Scientist: The target is a SnoaL-like domain-containing protein from Bacteroidota.

Target sequence: MTTQQAIMTTQEVAARFNELAQQEKWFQIQEELFAGNVKSIDPVNSPYMGYAEGKEAVRQKGEEFVSRITDLHRAYTSEPIVTGNHFAVTRELEITVQPHGRIQMNEIMLYEVKDGQIISEQFFY

Starting minibinder sequence: DEYLRRMAEQIEREHARFVRSGRRLVEEDPGADPRAAENFVEELYEAKLRALEREAERVRRARQ

Structure prediction before any mutation:
């Protein structure tokens, strides 16, 4: 007998995302919810991060940025707004990060869901 | 390799500082979740260790 996993709805993916995000478990979000071919999209000409595609490349993108953080001042993530196959949150992050110094990042984070997985994340800041 | 050992030692000192930063956040904001602050600090630490691992691999390749 083959056990078949249930495919999460967009609302269920957003709920799991929120549970982990409120605990600041960002790499676990990637492990559990990202599709293998996920796209991670930052603003054009971002001084902080660029485009990455693929679960491993997206993980390394995040790790590289986080590895340059030298102090944590504030972090906040809103509960998600969900519609269709998308959900979005706001994130407010105040950190000291090399080489930029102390910065405040206020962003909208937009996620697209397909077949129970996040297939893209896009940041607006 | 002495270079990599120094980097690892730096990461451990930074972790101690991050633990203090997380504690400060909880002290300064009564609404702060101590577990979320701890997880954030641990993700920073893990990211720095993973970055060191990548640097070690880069150094080994350069020596081949």
């Amino acid at each position: 007998m083959t056990t078949q996993q249930a495919i999460m709805t967009t609302q269920e993916v957003a709920a799991r995302f929120n549970e982990l995000a409120q605990q600041e478990k960002w790499f676990q979000i990637q492990e559990e919810l990202f599709a293998g071919n996920v796209k991670s999209i930052d603003p054009v000409n971002s001084p902080y991060m660029g485009y990455a595609e693929g679960k491993e490349a997206v993980r390394q993108k995040g790790e590289e940025f986080v590895s340059r953080i030298t102090d944590l001042h504030r972090a906040y993530t809103s509960e998600p707004i969900v519609t269709g196959n998308h959900f979005a949150v706001t994130r407010e992050l105040e950190i000291t990060v090399q080489p930029h110094g102390r910065i405040q990042m206020n962003e909208i984070m937009l996620y697209e869901v397909k077949d129970g997985q996040i297939i893209s994340e896009q940041f607006f800041y | 390799d002495e270079y990599l050992r120094r980097m690892a030692e730096q990461i451990e000192r930074e972790h101690a500082r991050f633990v203090r930063s997380g504690r400060r956040l909880v002290e300064e904001d009564p609404g702060a979740d101590p577990r979320a602050a701890e997880n954030f600090v641990e993700e920073l630490y893990e990211a720095k260790l993973r970055a060191l691992e990548r640097e070690a691999e880069r150094v080994r390749r350069a020596r081949q």

Colleague: Every structure and every effect on binding discussed here comes from a computational prediction, not a measurement.

Scientist: What does A51->I do, in the binder's second helix?

Colleague: It is predicted to be very harmful. A51 only grazes the target's S67, and with isoleucine there the binder has no reliable placement. A larger, branched side chain may not fit beside that target helix. The starting design remains the running best.

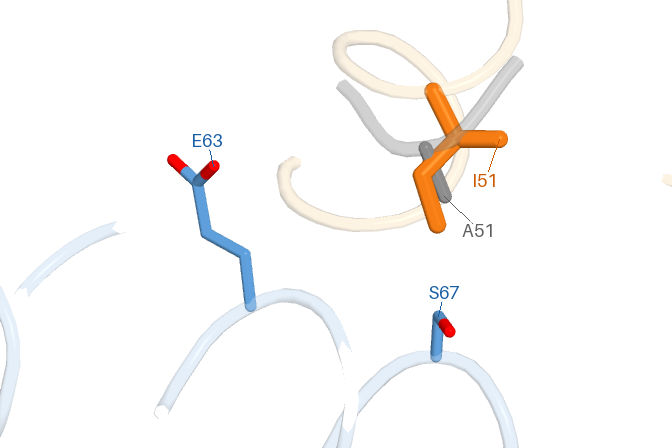
A51->I near target E63 and S67, with the old side chain gray, the new one orange and target residues blue. Throughout, dashed lines are the polar contacts of just the one model drawn; the text goes by what most predictions agree on, which may be fewer bonds.

Scientist: What about K48->N, a turn earlier on that helix?

Colleague: Predicted affinity is far lower, so lysine stays. K48 rests against the target's S67 and hydrogen-bonds to the backbone of S67 and I69. Asparagine is probably too short to do the same, although the variant's position is too uncertain to assign contacts.

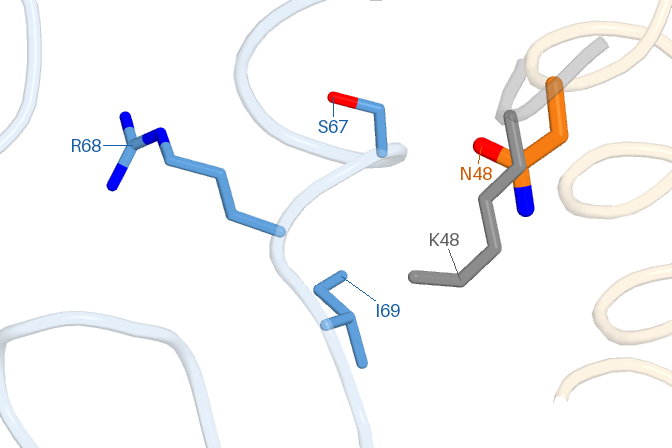
K48->N beside target S67, R68 and I69.

Scientist: And L44->V, also in the second helix?

Colleague: The modelled interaction gets much stronger, and this variant becomes the running best. Valine touches the same hydrophobic target residues as leucine, V66 and I69. The differences lie nearby: binder F18 gains contact with target L72, binder N39 with E24, and binder F40 with I69, while K48 loses its hydrogen bond to the target's I69 backbone. The more compact valine may let its neighbours settle against the surface.

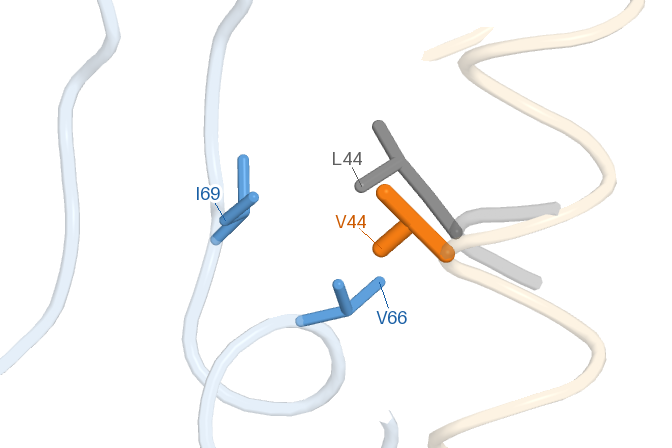
L44->V with target V66 and I69.

Scientist: With V44 carried forward, how does R17->P in the first helix fare?

Colleague: It is computed to be strongly unfavorable and is dropped. R17 forms a salt bridge with the target's D71 and a hydrogen bond to the T70 backbone. The variant docks differently, with P17 against target F124. Proline can make neither polar interaction and tends to disrupt helices, so both effects could contribute.

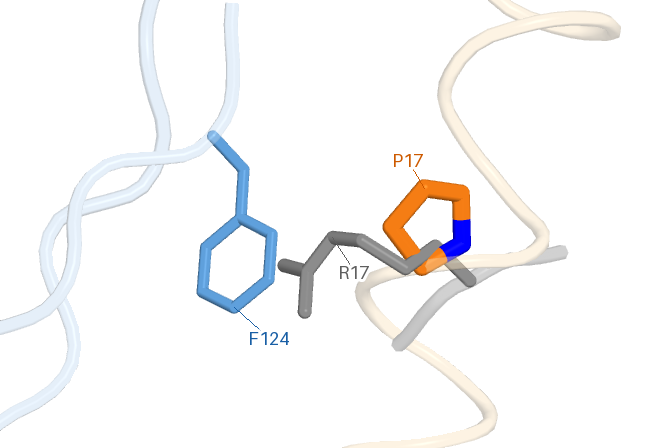
R17->P near target F124, with the old binder superimposed on the new pose.

Scientist: What happens with F40->P, in the second helix?

Colleague: That is predicted to be severely damaging, so F40 stays. Its ring lies among the target's I69, L72 and L93 and also touches E24. With proline, no dependable binding arrangement emerges. The mutation probably empties a hydrophobic patch while distorting the helix that carries much of the interface.

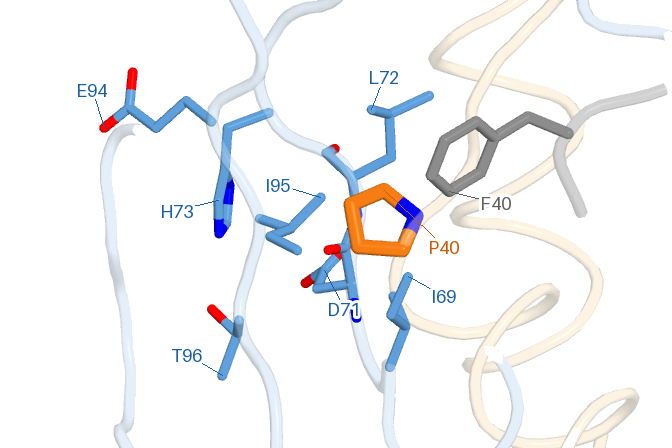
F40->P, overlaid on the earlier design's pose, with target I69, L72, I95 and their neighbours.

Scientist: How about E43->W, a turn further along?

Colleague: It is predicted to be tolerated, with no real gain, so the running best keeps E43. Glutamate lies along the target's K25, W26 and F27 and hydrogen-bonds to the backbone of W26 and F27. Tryptophan gives up those bonds but touches W26, F27 and V66. Binder E46 also gains contact with target F27 and a salt bridge to R59, while binder N39 loses E24 and K25. The new contacts seem to offset the lost ones.

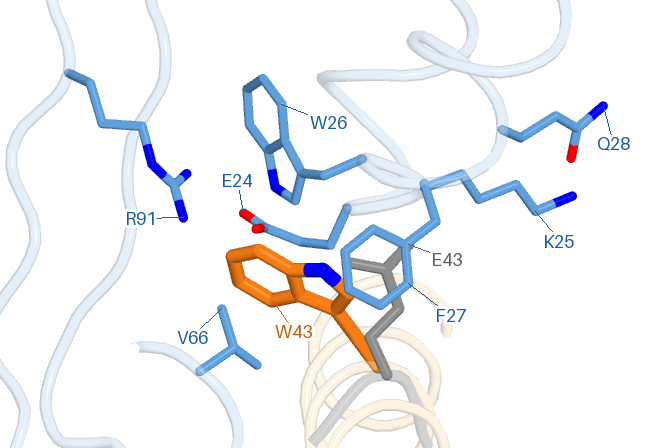
E43->W among target residues including K25, W26, F27 and V66.

Scientist: Back in the first helix, what does F18->D do?

Colleague: The modelled interaction gets much weaker, and the mutation is set aside. F18 covers the target's I69, T70, D71 and L72, whereas aspartate only brushes T70. Hydrogen bonds from binder S21 to target D71 and from binder K48 to the S67 backbone also disappear. A negative charge close to the target's D71 may be repelled, compounding the lost contact.

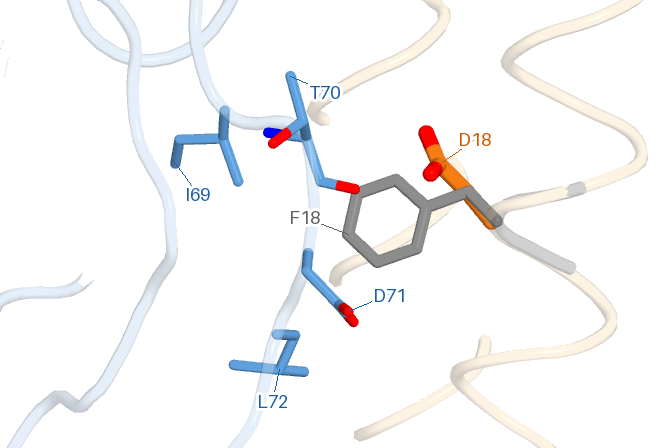
F18->D beside target I69, T70, D71 and L72.

Scientist: And A47->H, in the second helix?

Colleague: Predicted affinity is much lower, so alanine remains. A47 nestles among the target's F27, E63, V66 and S67. Histidine keeps all but S67. Binder K48 trades its hydrogen bond to the S67 backbone for one to I69, and binder R17 loses its bond to the T70 backbone. I infer that the ring crowds a close approach and shifts the binder.

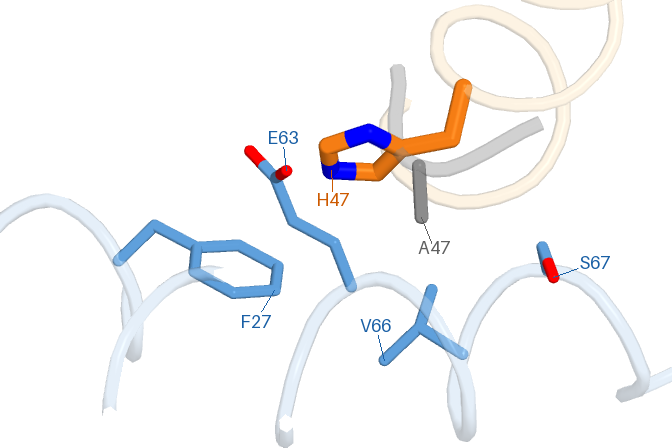
A47->H with target F27, E63, V66 and S67.

Scientist: What about A47->K at the same position?

Colleague: It is predicted to be very harmful too, and is not kept. Lysine retains alanine's partners and adds a salt bridge to the target's E63. However, binder E43 loses its contact with target K25 and its hydrogen bond to the W26 backbone, and binder N39 loses E24. Together with histidine, this suggests that space matters more here than charge complementarity.

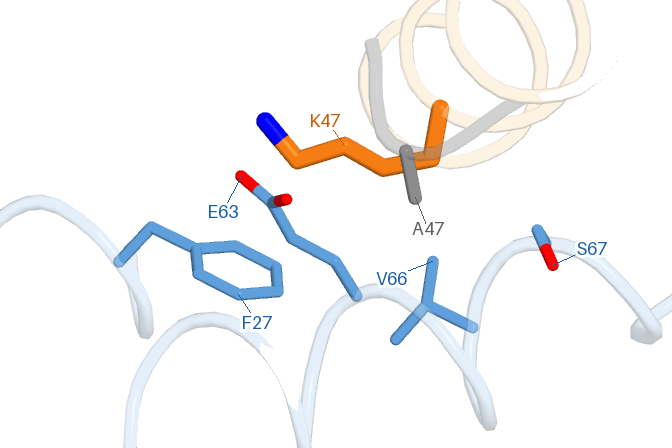
A47->K with target F27, E63, V66 and S67.

Scientist: How does F18->N compare with the running best?

Colleague: It is predicted to be harmless but no improvement, so F18 stays. In place of the ring's broad contact, asparagine touches the target's T70 and hydrogen-bonds to the backbone of I69 and D71. Binder E14 also reaches T70. Asparagine is about the size of aspartate but is neutral and can donate hydrogen bonds, which may explain why this stretch of exposed backbone accepts it.

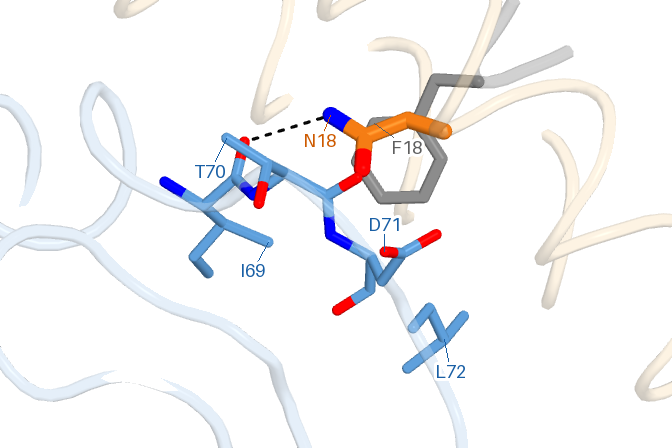
F18->N alongside target I69, T70, D71 and L72.

Scientist: What does V44->W do in the second helix?

Colleague: It is computed to be unfavorable, and valine is retained. Tryptophan keeps the target's V66 and I69, adds S67 and hydrogen-bonds to the I69 backbone, while binder E46 gains a salt bridge to target R59. Those gains don't explain the decline. Accommodating the large ring may carry a cost that outweighs them.

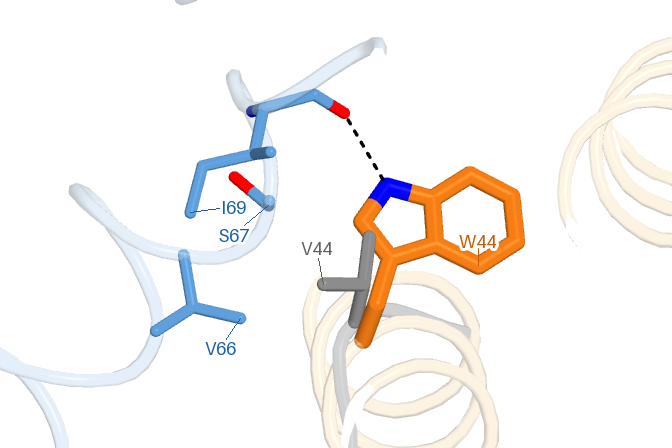
V44->W next to target V66, S67 and I69.

Scientist: And K48->M, a turn beyond it?

Colleague: That is predicted to be highly damaging, so K48 stays again. Lysine touches the target's S67 and bonds to its backbone, but the methionine variant cannot be placed with confidence. Methionine offers length without a hydrogen-bond donor, and asparagine offers a donor without length. This site seems to need both, or perhaps the positive charge itself.

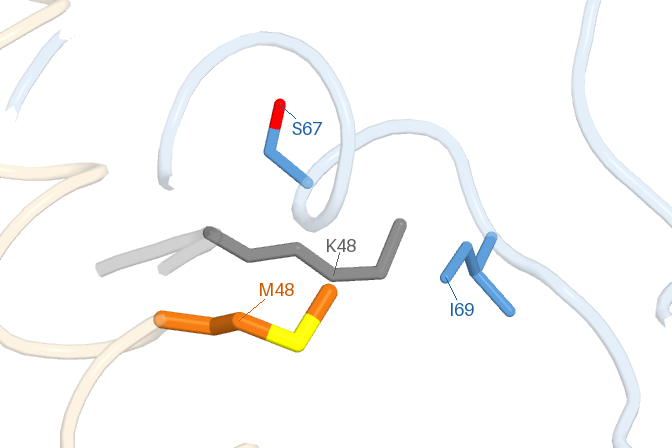
K48->M, overlaid on the earlier design's pose, with target S67 and I69.

Scientist: What comes of F18->L, in the first helix?

Colleague: Predicted affinity is higher, making the variant with L18 and V44 the running best. Leucine keeps the target's T70, D71 and L72 and lets go of I69, and its own backbone now hydrogen-bonds to that of T70. Binder E14 comes against T70, and binder R17 against T70 and D71, though R17's bond to the T70 backbone and binder S21's bond to D71 are lost. Replacing the ring may let the helix sit more snugly along this target strand.

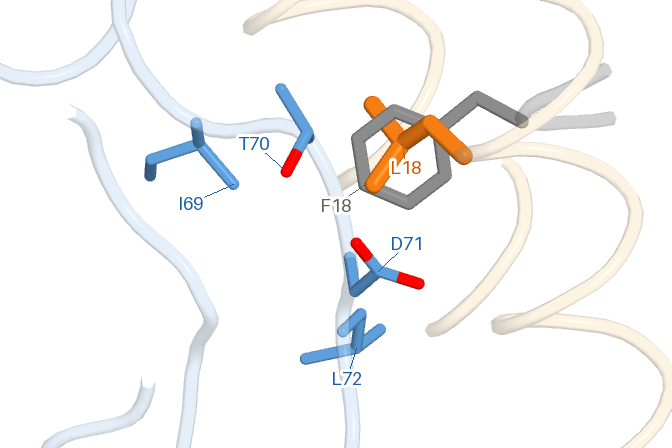
F18->L against target I69, T70, D71 and L72.

Scientist: On that background, what about L25->A, later in the first helix?

Colleague: The modelled interaction is essentially unchanged, and the running best keeps L25. Leucine spans the target's L72, H73 and R74, while alanine reaches only H73. The extra contacts at this end of the interface apparently contribute little.

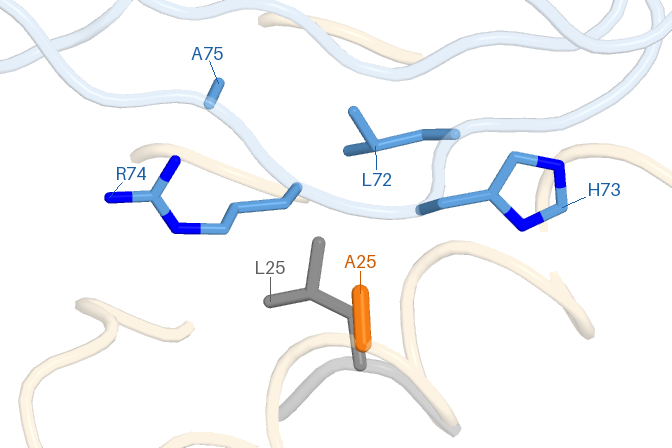
L25->A near target L72, H73, R74 and A75.

Scientist: How does L18->Y fare?

Colleague: It is computed to be very unfavorable, so leucine stays. Tyrosine only skims the target's I69 and T70, without leucine's backbone hydrogen bond. Binder E14 loses its close contact with T70, as does binder R17 with T70 and D71. The bulky ring may hold the helix away from the strand, and since phenylalanine can lie along it, the added hydroxyl may be part of the difficulty.

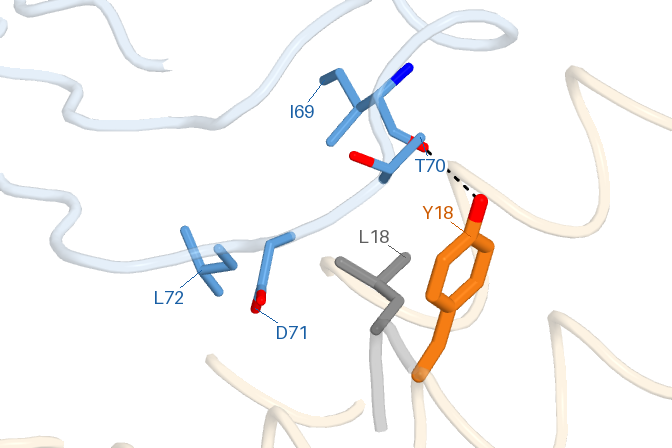
L18->Y beside target I69, T70, D71 and L72.

Scientist: What about E43->L, in the second helix?

Colleague: Predicted affinity is about the same, so E43 is retained. Like tryptophan, leucine touches the target's W26, F27 and V66 and lacks glutamate's hydrogen bonds to the backbone. Binder N39 loses target E24 and K25 but gains a hydrogen bond to Q23. This site appears to accept either a polar group for its backbone or a hydrophobic one for its side chains.

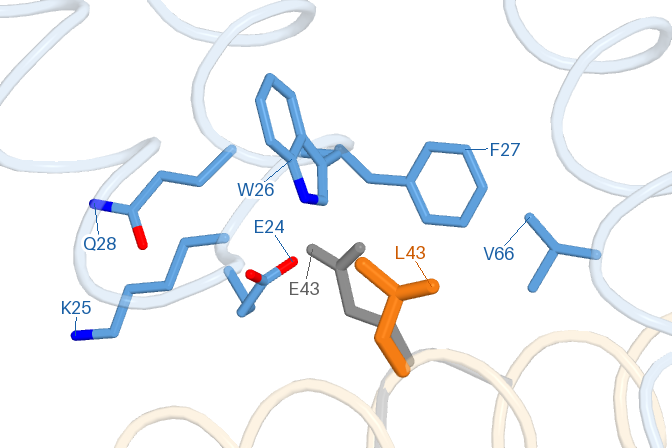
E43->L among target residues including K25, W26, F27 and V66.

Scientist: And L18->A, in the first helix?

Colleague: It is predicted to be tolerated without being advantageous, so L18 stays. Alanine loses leucine's side-chain contacts but preserves the backbone hydrogen bond with the target's T70, and binder F40 gains contact with target I95. That suggests a close backbone approach matters more here than side-chain coverage.

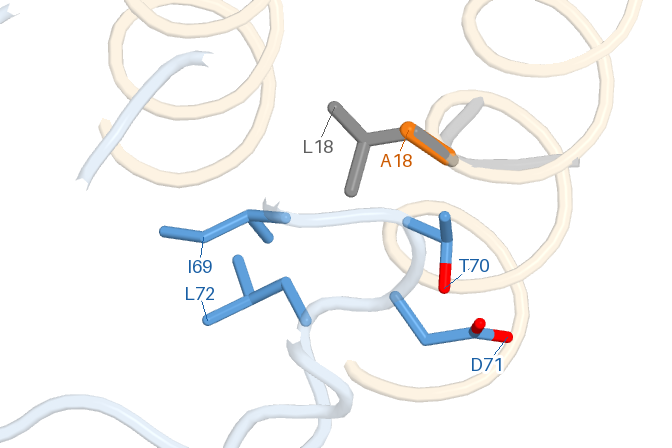
L18->A with target I69, T70, D71 and L72.

Scientist: Which design is best overall?

Colleague: The one carrying L44->V and F18->L. Its interface is modelled with confidence, and its predicted affinity is far higher than the starting design's.

Final sequence: DEYLRRMAEQIEREHARLVRSGRRLVEEDPGADPRAAENFVEEVYEAKLRALEREAERVRRARQ

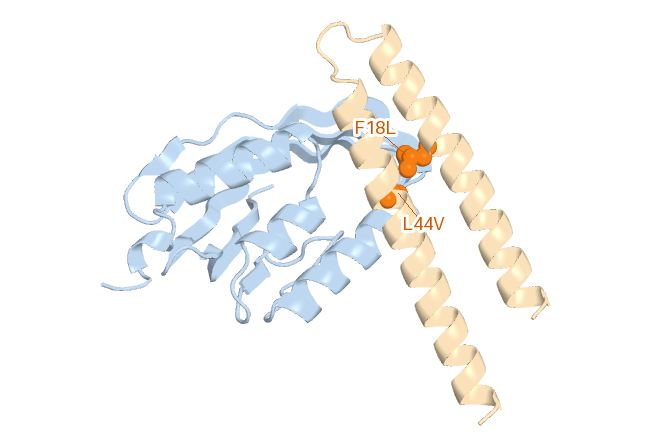
The final complex, with the target pale blue, the binder pale orange and the side chains from F18->L and L44->V as orange spheres.

Scientist: So what does this target want from a binder?

Colleague: The predictions favor a closely fitting second helix. It carries a large hydrophobic side chain, F40, against the target's I69, L72 and L93, and a compact one, V44, against V66 and I69. Alanines at binder positions 47 and 51 face the target helix around S67, while the long, charged K48 reaches the backbone of S67 and I69. Binder R50 and R54 form salt bridges with target E63, though no variant tests them.

On the first helix, they favor R17 paired with the target's D71, and leucine or alanine at position 18, where the backbone can bond to target T70. Binder position 43 is more forgiving, accepting glutamate, leucine or tryptophan, and position 25 accepts leucine or alanine.

They disfavor larger residues at binder positions 47 and 51, leucine or tryptophan at 44, aspartate or tyrosine at 18, asparagine or methionine at 48, and proline at 17 or 40. An added salt bridge or hydrogen bond does not by itself raise predicted affinity, and the fit of the neighbouring residues appears to count for more.